The target was an RNA polymerase sigma-70 factor of Bacteroides expansion family 1, from Sphingobacteriaceae, possibly just one domain of it. The site was a largely helical surface where hydrophobic side chains lay among lysines and arginines, and the binder was an 81-residue miniprotein with three helices. Nothing was measured: every structure and effect described here came from a predictive model.

Target sequence: MGTKCTLSDITLTEQLKLGSHLAYTEIYERYFGILYVHACKRMYNHEDARDLVQETFFNLWTRREHLIPEKGVAPYLYRSVRNGLIDLMSKQSICSKYITSLSELSKCSVSITDYPIREHQLAAIIEKEIDALSPRMREVFILSRKQYLSHKEIAEQLHTSELTVKTQIKQALRILRGKLSLIAYLAVLFRIY

Starting binder: SDVTLAQNLQKAVDFLNAFAAYDEAATEKRYKKFTKANKKFLKQRKAKLKKTKDKEDRADYKNEIAVGKMMARLFKILLKL

In silico complex, binder last:
């Protein structure tokens, strides 16, 4: 009997969804090495790459009931490794401050799914974020950064104090740097995908 | 030794964290570290792309080169803010 498995990935995925340990073992033997090499190309630490791929197969088994047999197992496995790499990088990356505001991220007006950033597109994104500042912060920021007025000149023109101008510029820069850093981080993440 | 995508991205994240925190000294220091690592990363990936014929490997190297170039352009623009 030709038990050196010739079953399609679709058939193996169907059997795995029904709880077949033999299908699981065959899928593991087909894909572990390939996925490990793929992960090693993107990771410095080969032990972390091995652990990531092992975790991917553990999750394949525990989540097998959600598989879509018509697509086979390969798309799930490669996507799971990429997601694991992104999760690992995010965990080591822009710290918990950005991660803890993921719910605020979902309210972002910029489309996350289509993020091919070019220079003119980034310039437009920057102008959009400047336009989204409160009216007074936007006014102060534009006078400072685009008209090159001193804090004193801005204060005189807007009938306010230099301290107020300083504070408003700092607040505007904190907002802009925070938002633009997050947008850049997401653009990098989606480009990897 | 090779600069991995993960190592290069960690230096990019270090820069973005300093930039978001409005720490000018750390921002400049981490930008220099990122630029140095990214230049090496790009050089290594371009060399590997020339040597490999495997379709998937070539696609991976092309994507990694694009990521490195995009980061360099984005961060340069951010610093003008």
């Amino acid at each position: 009997m030709g038990t050196k498995c010739t079953l399609s990935d679709i058939t193996l995925t169907e059997q795995l969804k029904l709880g077949s340990h033999l299908a699981y073992t065959e899928i593991y033997e087909r894909y572990f090495g390939i996925l490990y090499v793929h992960a090693c190309k993107r990771m410095y630490n080969h032990e972390d790459a091995r652990d990531l791929v092992q975790e991917t197969f553990f999750n394949l088994w525990t989540r097998r009931e959600h598989l879509i047999p018509e697509k086979g197992v390969a798309p799930y496995l490669y996507r799971s490794v990429r997601n694991g790499l992104i999760d690992l990088m995010s965990k080591q990356s822009i710290c918990s401050k950005y991660i803890t505001s993921l719910s605020e991220l979902s309210k972002c007006s910029v489309s996350i799914t289509d993020y091919p950033i070019r220079e003119h597109q980034l310039a437009a994104i920057i102008e959009k974020e400047i336009d989204a500042l409160s009216p007074r912060m936007r006014e102060v920021f534009i006078l400072s950064r685009k008209q090159y007025l001193s804090h004193k000149e801005i204060a005189e023109q807007l009938h306010t104090s230099e301290l107020t101008v300083k504070t408003q510029i700092k607040q505007a820069l904190r907002i802009l740097r925070g938002k633009l850093s997050l947008i850049a981080y997401l653009a990098v993440l989606f480009r990897i995908y | 030794s090779d600069v991995t995508l993960a190592q290069n991205l960690q230096k990019a994240v270090d820069f973005l964290n300093a930039f978001a925190a409005y720490d000018e000294a750390a921002t400049e220091k981490r930008y220099k570290k990122f630029t140095k690592a990214n230049k090496k990363f790009l050089k290594q990936r371009k060399a590997k792309l020339k040597k490999t014929k495997d379709k998937e490997d070539r696609a991976d190297y092309k994507n990694e080169i694009a990521v490195g170039k995009m980061m360099a352009r984005l961060f340069k623009i951010l610093l003008k803010l």

## Trial 1: positions 57 and 64

D57S+E64D, in the binder's third helix, ranked higher than the start and became the running best. D57 had formed a salt bridge with target K41, and E64 had grazed target R42; neither new residue kept a steady contact. Binder D60 also lost its bridge to R42. These charge pairs appeared dispensable, although the contacts did not explain the gain.

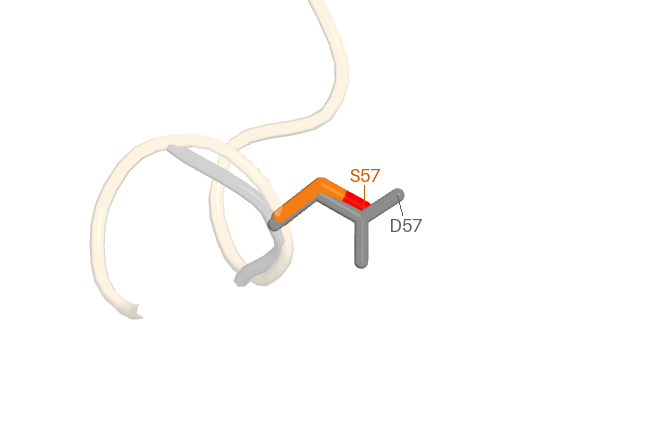
D57S with the old binder laid onto the new pose, the old side chain gray and the new orange; target residues, blue in the close-ups, are too distant to appear. Each close-up shows one of several predicted models, with close polar atoms joined by dashes; some don't hold up in repeat predictions, and the text doesn't count them.

## Trial 2: positions 16 and 63

With L16I+N63Q, predicted binding was much weaker. In the first helix, L16 had rested against target S181 and Y185, while N63, in the third, had brushed target R191 and I192. The variant could not be placed reliably, so isoleucine's branching near the backbone and glutamine's extra length both remained suspects.

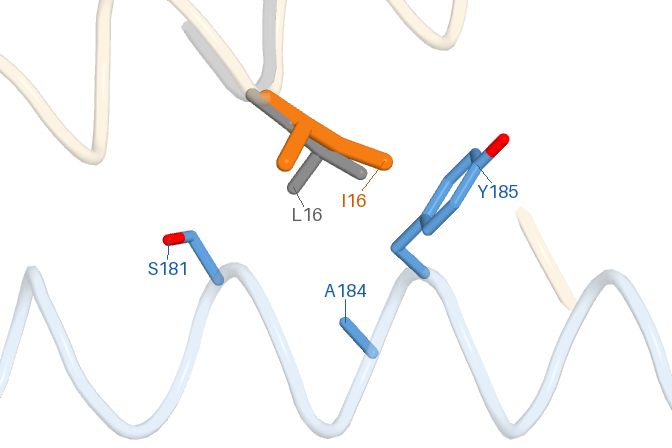
L16I laid onto the earlier pose, beside target S181, A184 and Y185.

## Trial 3: positions 70 and 77

M70Y+I77K strengthened the modelled interaction and was carried forward. Tyrosine kept methionine's contacts with target A187, V188 and R191, reached P116 and I117 in a target loop, and hydrogen-bonded to the I117 backbone. Further along the third helix, K77 retained target E119 and added L122 and A123. A broad ring with a hydrogen-bond donor plausibly suited the loop, and lysine the acidic neighbor, but their contributions could not be separated.

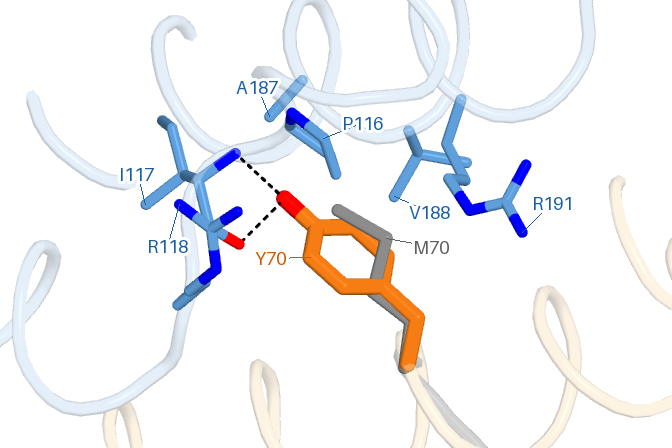
M70Y with the old binder laid onto the new pose, among target P116, I117, A187, V188 and R191.

## Trial 4: position 70

Y70W alone ranked far lower than the running best. Tyrosine had spanned the target's I117 loop and the helix bearing V188, whereas the tryptophan variant had no dependable pose. The larger ring may have been hard to accommodate in this particular background.

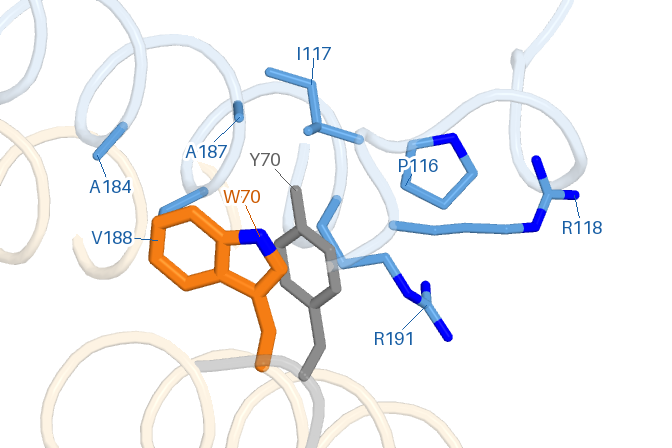
Y70W laid onto the earlier pose, near target P116, I117, V188 and R191.

## Trial 5: positions 9 and 74

The modelled interaction became much weaker with L9T+L74E. L9 had nestled against target L189 and I192, and L74 against target L122 and A184. No convincing pose emerged. Either a small polar residue or a charge could have been costly on such nonpolar surfaces.

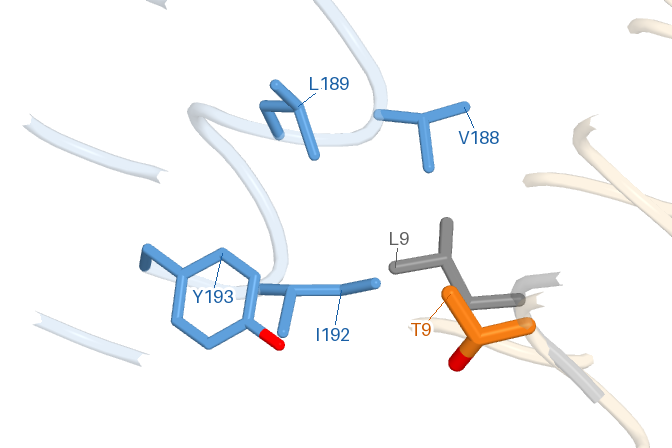
L9T laid onto the earlier pose, facing target V188, L189, I192 and Y193.

## Trial 6: position 12

A12G gave stronger predicted binding and joined the running best. Neither residue touched the target steadily. Nearby, however, binder L9 reached target Y78 and binder Q10 gained a hydrogen bond to target H38, while binder Y70 lost target A187 and binder K77 lost target A123. Glycine usually destabilizes helices, but here it perhaps let the first helix settle differently.

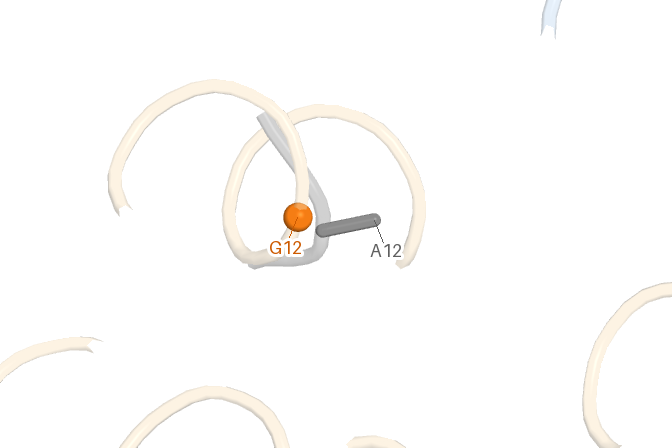
A12G, with no target residue close enough to draw.

## Trial 7: positions 9 and 13

L9M+V13I ranked much lower. M9 kept target I192 but exchanged Y78 and L189 for M89 and V188; I13 kept target Y185 but traded H38 for I99. The hydrogen bonds from binder Q10 to target H38 and from binder N63 to target R191 disappeared. Although both replacements stayed hydrophobic, their shapes seemed to shift the first helix unfavorably.

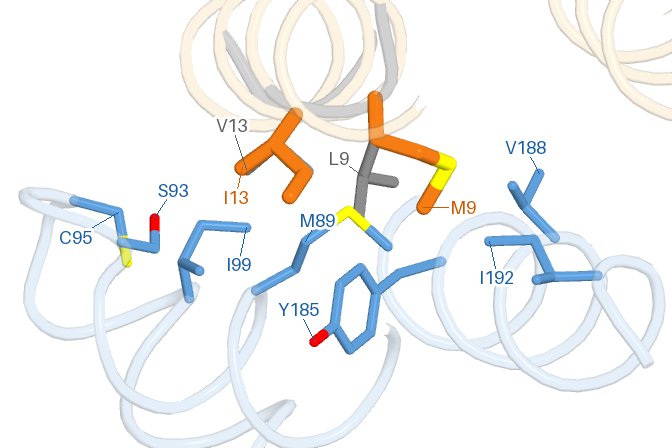
L9M+V13I with the old binder laid onto the new pose, near target M89, I99, Y185, V188 and I192.

## Trial 8: positions 10 and 20

Predicted binding weakened sharply with Q10E+A20F. Q10 had hydrogen-bonded to target H38, and A20 had lain just within reach of target R177, G178 and S181. With no trustworthy pose, I could only suspect that phenylalanine crowded that helix or that glutamate, lacking glutamine's donor group, paired poorly with the histidine.

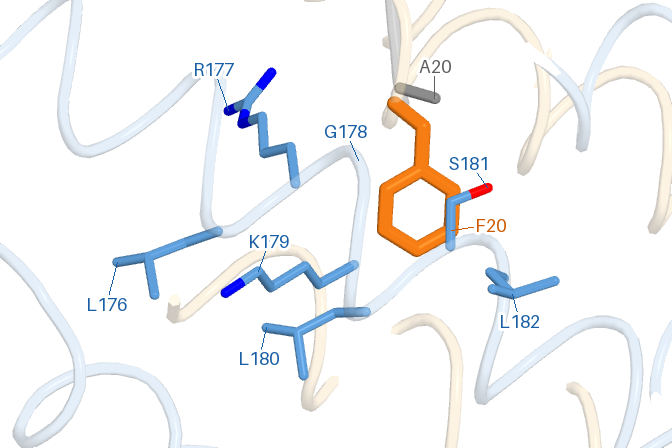
A20F laid onto the earlier pose, against target R177, G178 and S181.

## Trial 9: positions 9 and 81

L9F+L81A fell far below the running best. L9 had fitted among target Y78, L189 and I192. The terminal L81 had covered target L173 and L176, its backbone hydrogen-bonding to target R145. The variant's placement was uncertain; it may have overfilled one hydrophobic patch, left the other bare, or both.

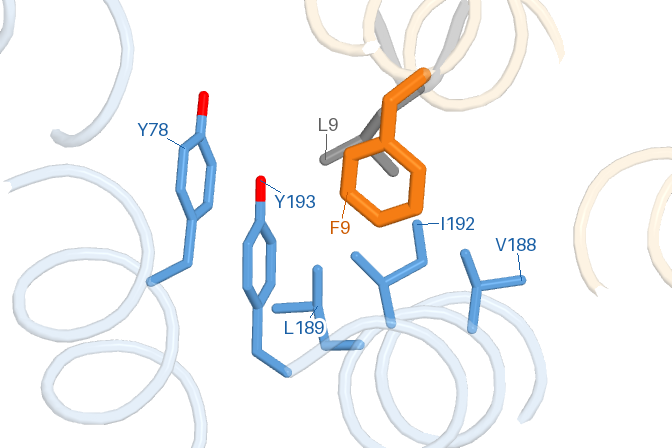
L9F laid onto the earlier pose, among target Y78, L189, I192 and Y193.

## Trial 10: positions 10 and 66

Q10L+A66E greatly weakened the modelled interaction. Leucine could not reproduce the side-chain hydrogen bond to target H38. A66 had only skimmed target R191, and although glutamate might have paired with that arginine, no reliable pose formed. Both unfavorable variants at position 10 had removed the amide, which suggested a role for it without isolating one.

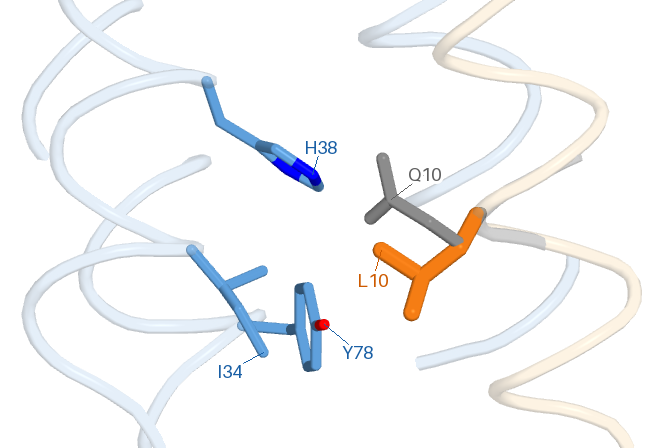
Q10L laid onto the earlier pose, near target I34, H38 and Y78.

## Trial 11: positions 19 and 75

F19I+F75H left predicted binding far weaker. F19, in the first helix, had leaned on target R177, and F75, in the third, on target V188. The variant could not be positioned with confidence. Isoleucine offered no aromatic face to the arginine, and histidine was a more polar partner for valine, so either might have been responsible.

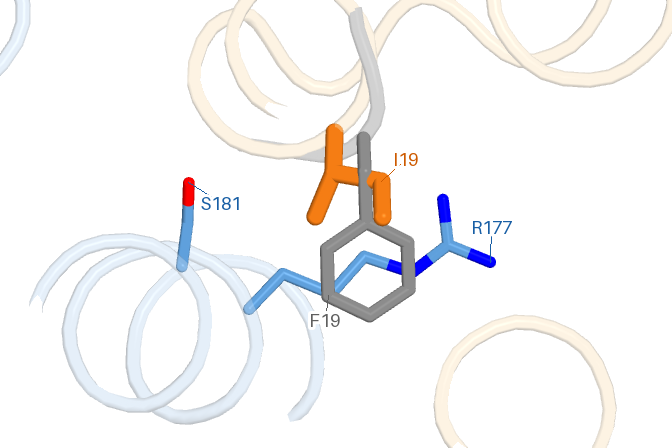
F19I laid onto the earlier pose, beside target R177 and S181.

## Trial 12: positions 64 and 70

D64E+Y70W ranked higher and became the running best. The restored E64 made no steady target contact. W70 preserved tyrosine's contacts, including the hydrogen bond to the target I117 backbone, and regained target A187. Binder L9 also reached target Y193, while binder K77 left target E119. The same tryptophan had ranked far lower in trial 4, so its fit apparently depended on the binder's G12, E64 or both.

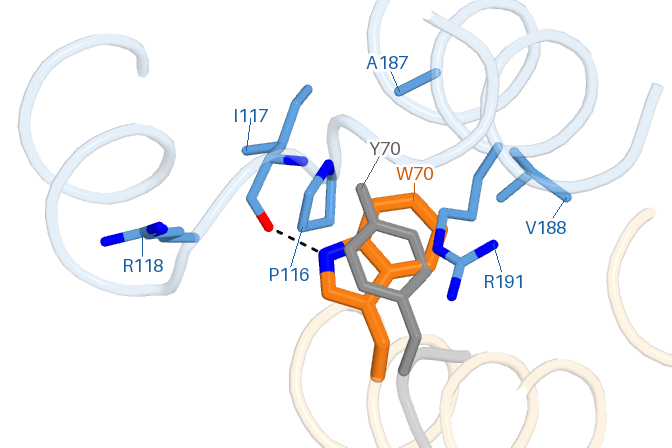
Y70W among target P116, I117, A187, V188 and R191.

## Trial 13: positions 70 and 77

With W70Y+K77L, the modelled interaction was much weaker. Tyrosine touched the same target residues as tryptophan and kept the hydrogen bond. K77 had lain along target L122 and I126, whereas leucine met L122 and E119. Losing a positive charge near that glutamate may have mattered, but such modest contact changes hardly explained the drop.

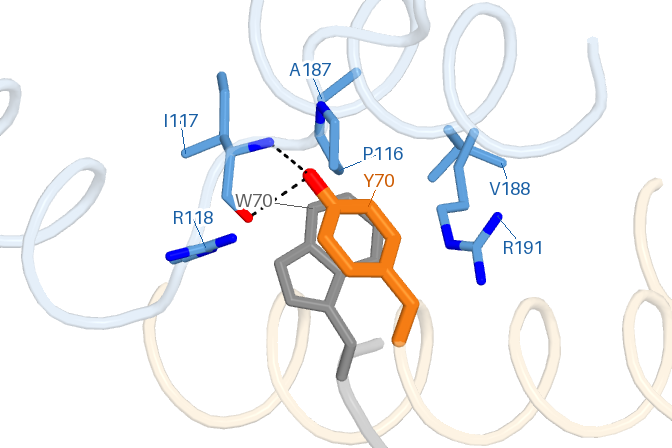
W70Y beside target P116, I117, A187, V188 and R191.

## Trial 14: positions 63 and 67

N63L+V67F ranked far lower. N63 had hydrogen-bonded to target R191, and V67, one turn along, had tucked against target R191 and I192. No credible pose remained. Removing the polar partner, or forcing a ring into valine's space, could have disrupted this corner.

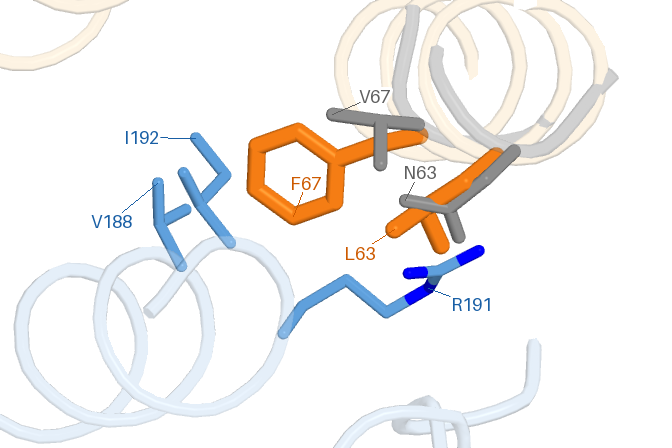
N63L+V67F laid onto the earlier pose, near target V188, R191 and I192.

## Trial 15: positions 17 and 67

N17D+V67N left predicted binding about the same and was not kept. D17 stayed against target K41 and turned a hydrogen bond with target R42 into a salt bridge. N67 gave up target I192 but hydrogen-bonded to the side chain and backbone of target R191. Meanwhile, binder N63 lost its bond to R191 and binder L9 lost I192, so gains and losses may have cancelled.

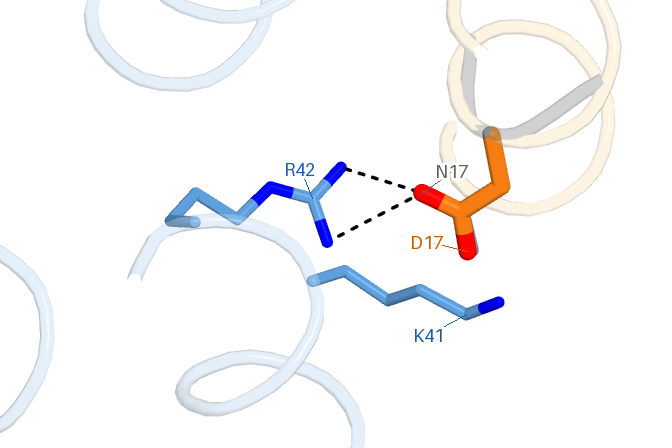
N17D beside target K41 and R42.

## Trial 16: positions 67 and 74

Predicted binding was much weaker for V67D+L74K. V67 had contacted target R191 and I192, and L74 target L122 and A184; the variant had no reliable placement. As in trial 5, a charge at position 74 accompanied a large loss, consistent with a need for a nonpolar residue, although D67 could also have contributed.

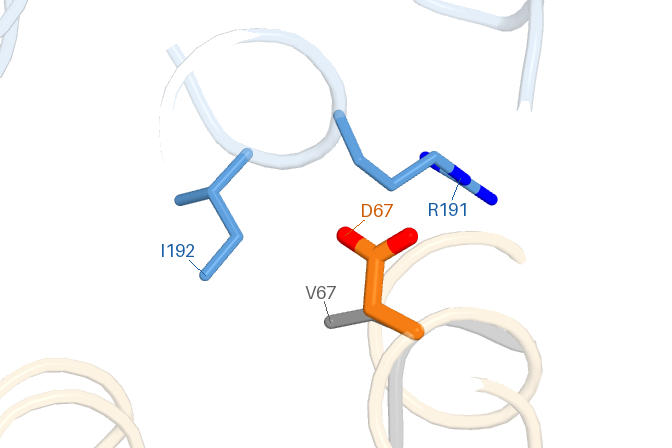
V67D laid onto the earlier pose, next to target R191 and I192.

## Trial 17: positions 5 and 9

L5Y+L9F ranked well below the running best, a large loss. Y5 kept target I192 and added K41 and R42. F9 retained target L189 but swapped Y78, I192 and Y193 for M89, Y185 and V188, and binder F75 lost V188. As with methionine, the larger residue at position 9 seemed to have slipped out of leucine's niche.

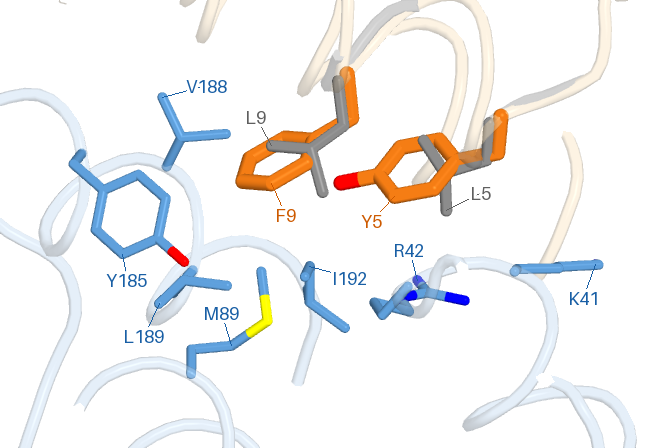
L5Y+L9F with the old binder laid onto the new pose, near target K41, R42, M89, Y185, L189 and I192.

## What the predictions favored

The best design came from trial 12. It carried A12G+D57S+M70W+I77K, ranked far higher than the start and had a confidently predicted interface.

Final binder: SDVTLAQNLQKGVDFLNAFAAYDEAATEKRYKKFTKANKKFLKQRKAKLKKTKDKESRADYKNEIAVGKWMARLFKKLLKL

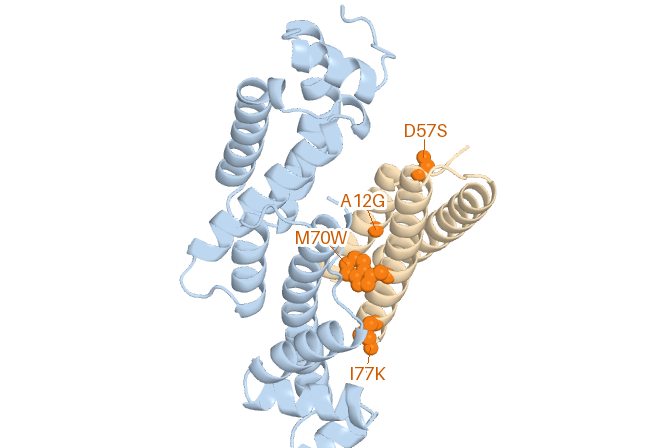
The final complex, target pale blue and binder pale orange, with side chains that differ from the start as orange spheres.

On the binder's first helix, the predictions favored leucine at 9 against target Y78, L189, I192 and Y193, an amide at 10 for target H38, and aliphatic V13 and L16 on target Y185. Binder F19, Y22 and E24 surrounded target R177, though the last two were never varied.

On the third helix, they favored a hydrogen-bonding aromatic at 70 for the target's I117 loop, with tryptophan's value depending on context. Compact residues at 63 and 67 suited target R191. Nonpolar L74 and the long stem of K77 covered target L122, F75 met target V188, and the terminal L81 lay against target F141, L173 and L176.

The predictions argued against charges at 74, against reshaping position 9, and against bulky rings at 20 or 67, although all that evidence came from paired replacements. Salt bridges to target K41 and R42 brought no evident advantage; closely fitted hydrophobic side chains with well-placed hydrogen bonds appeared to matter more.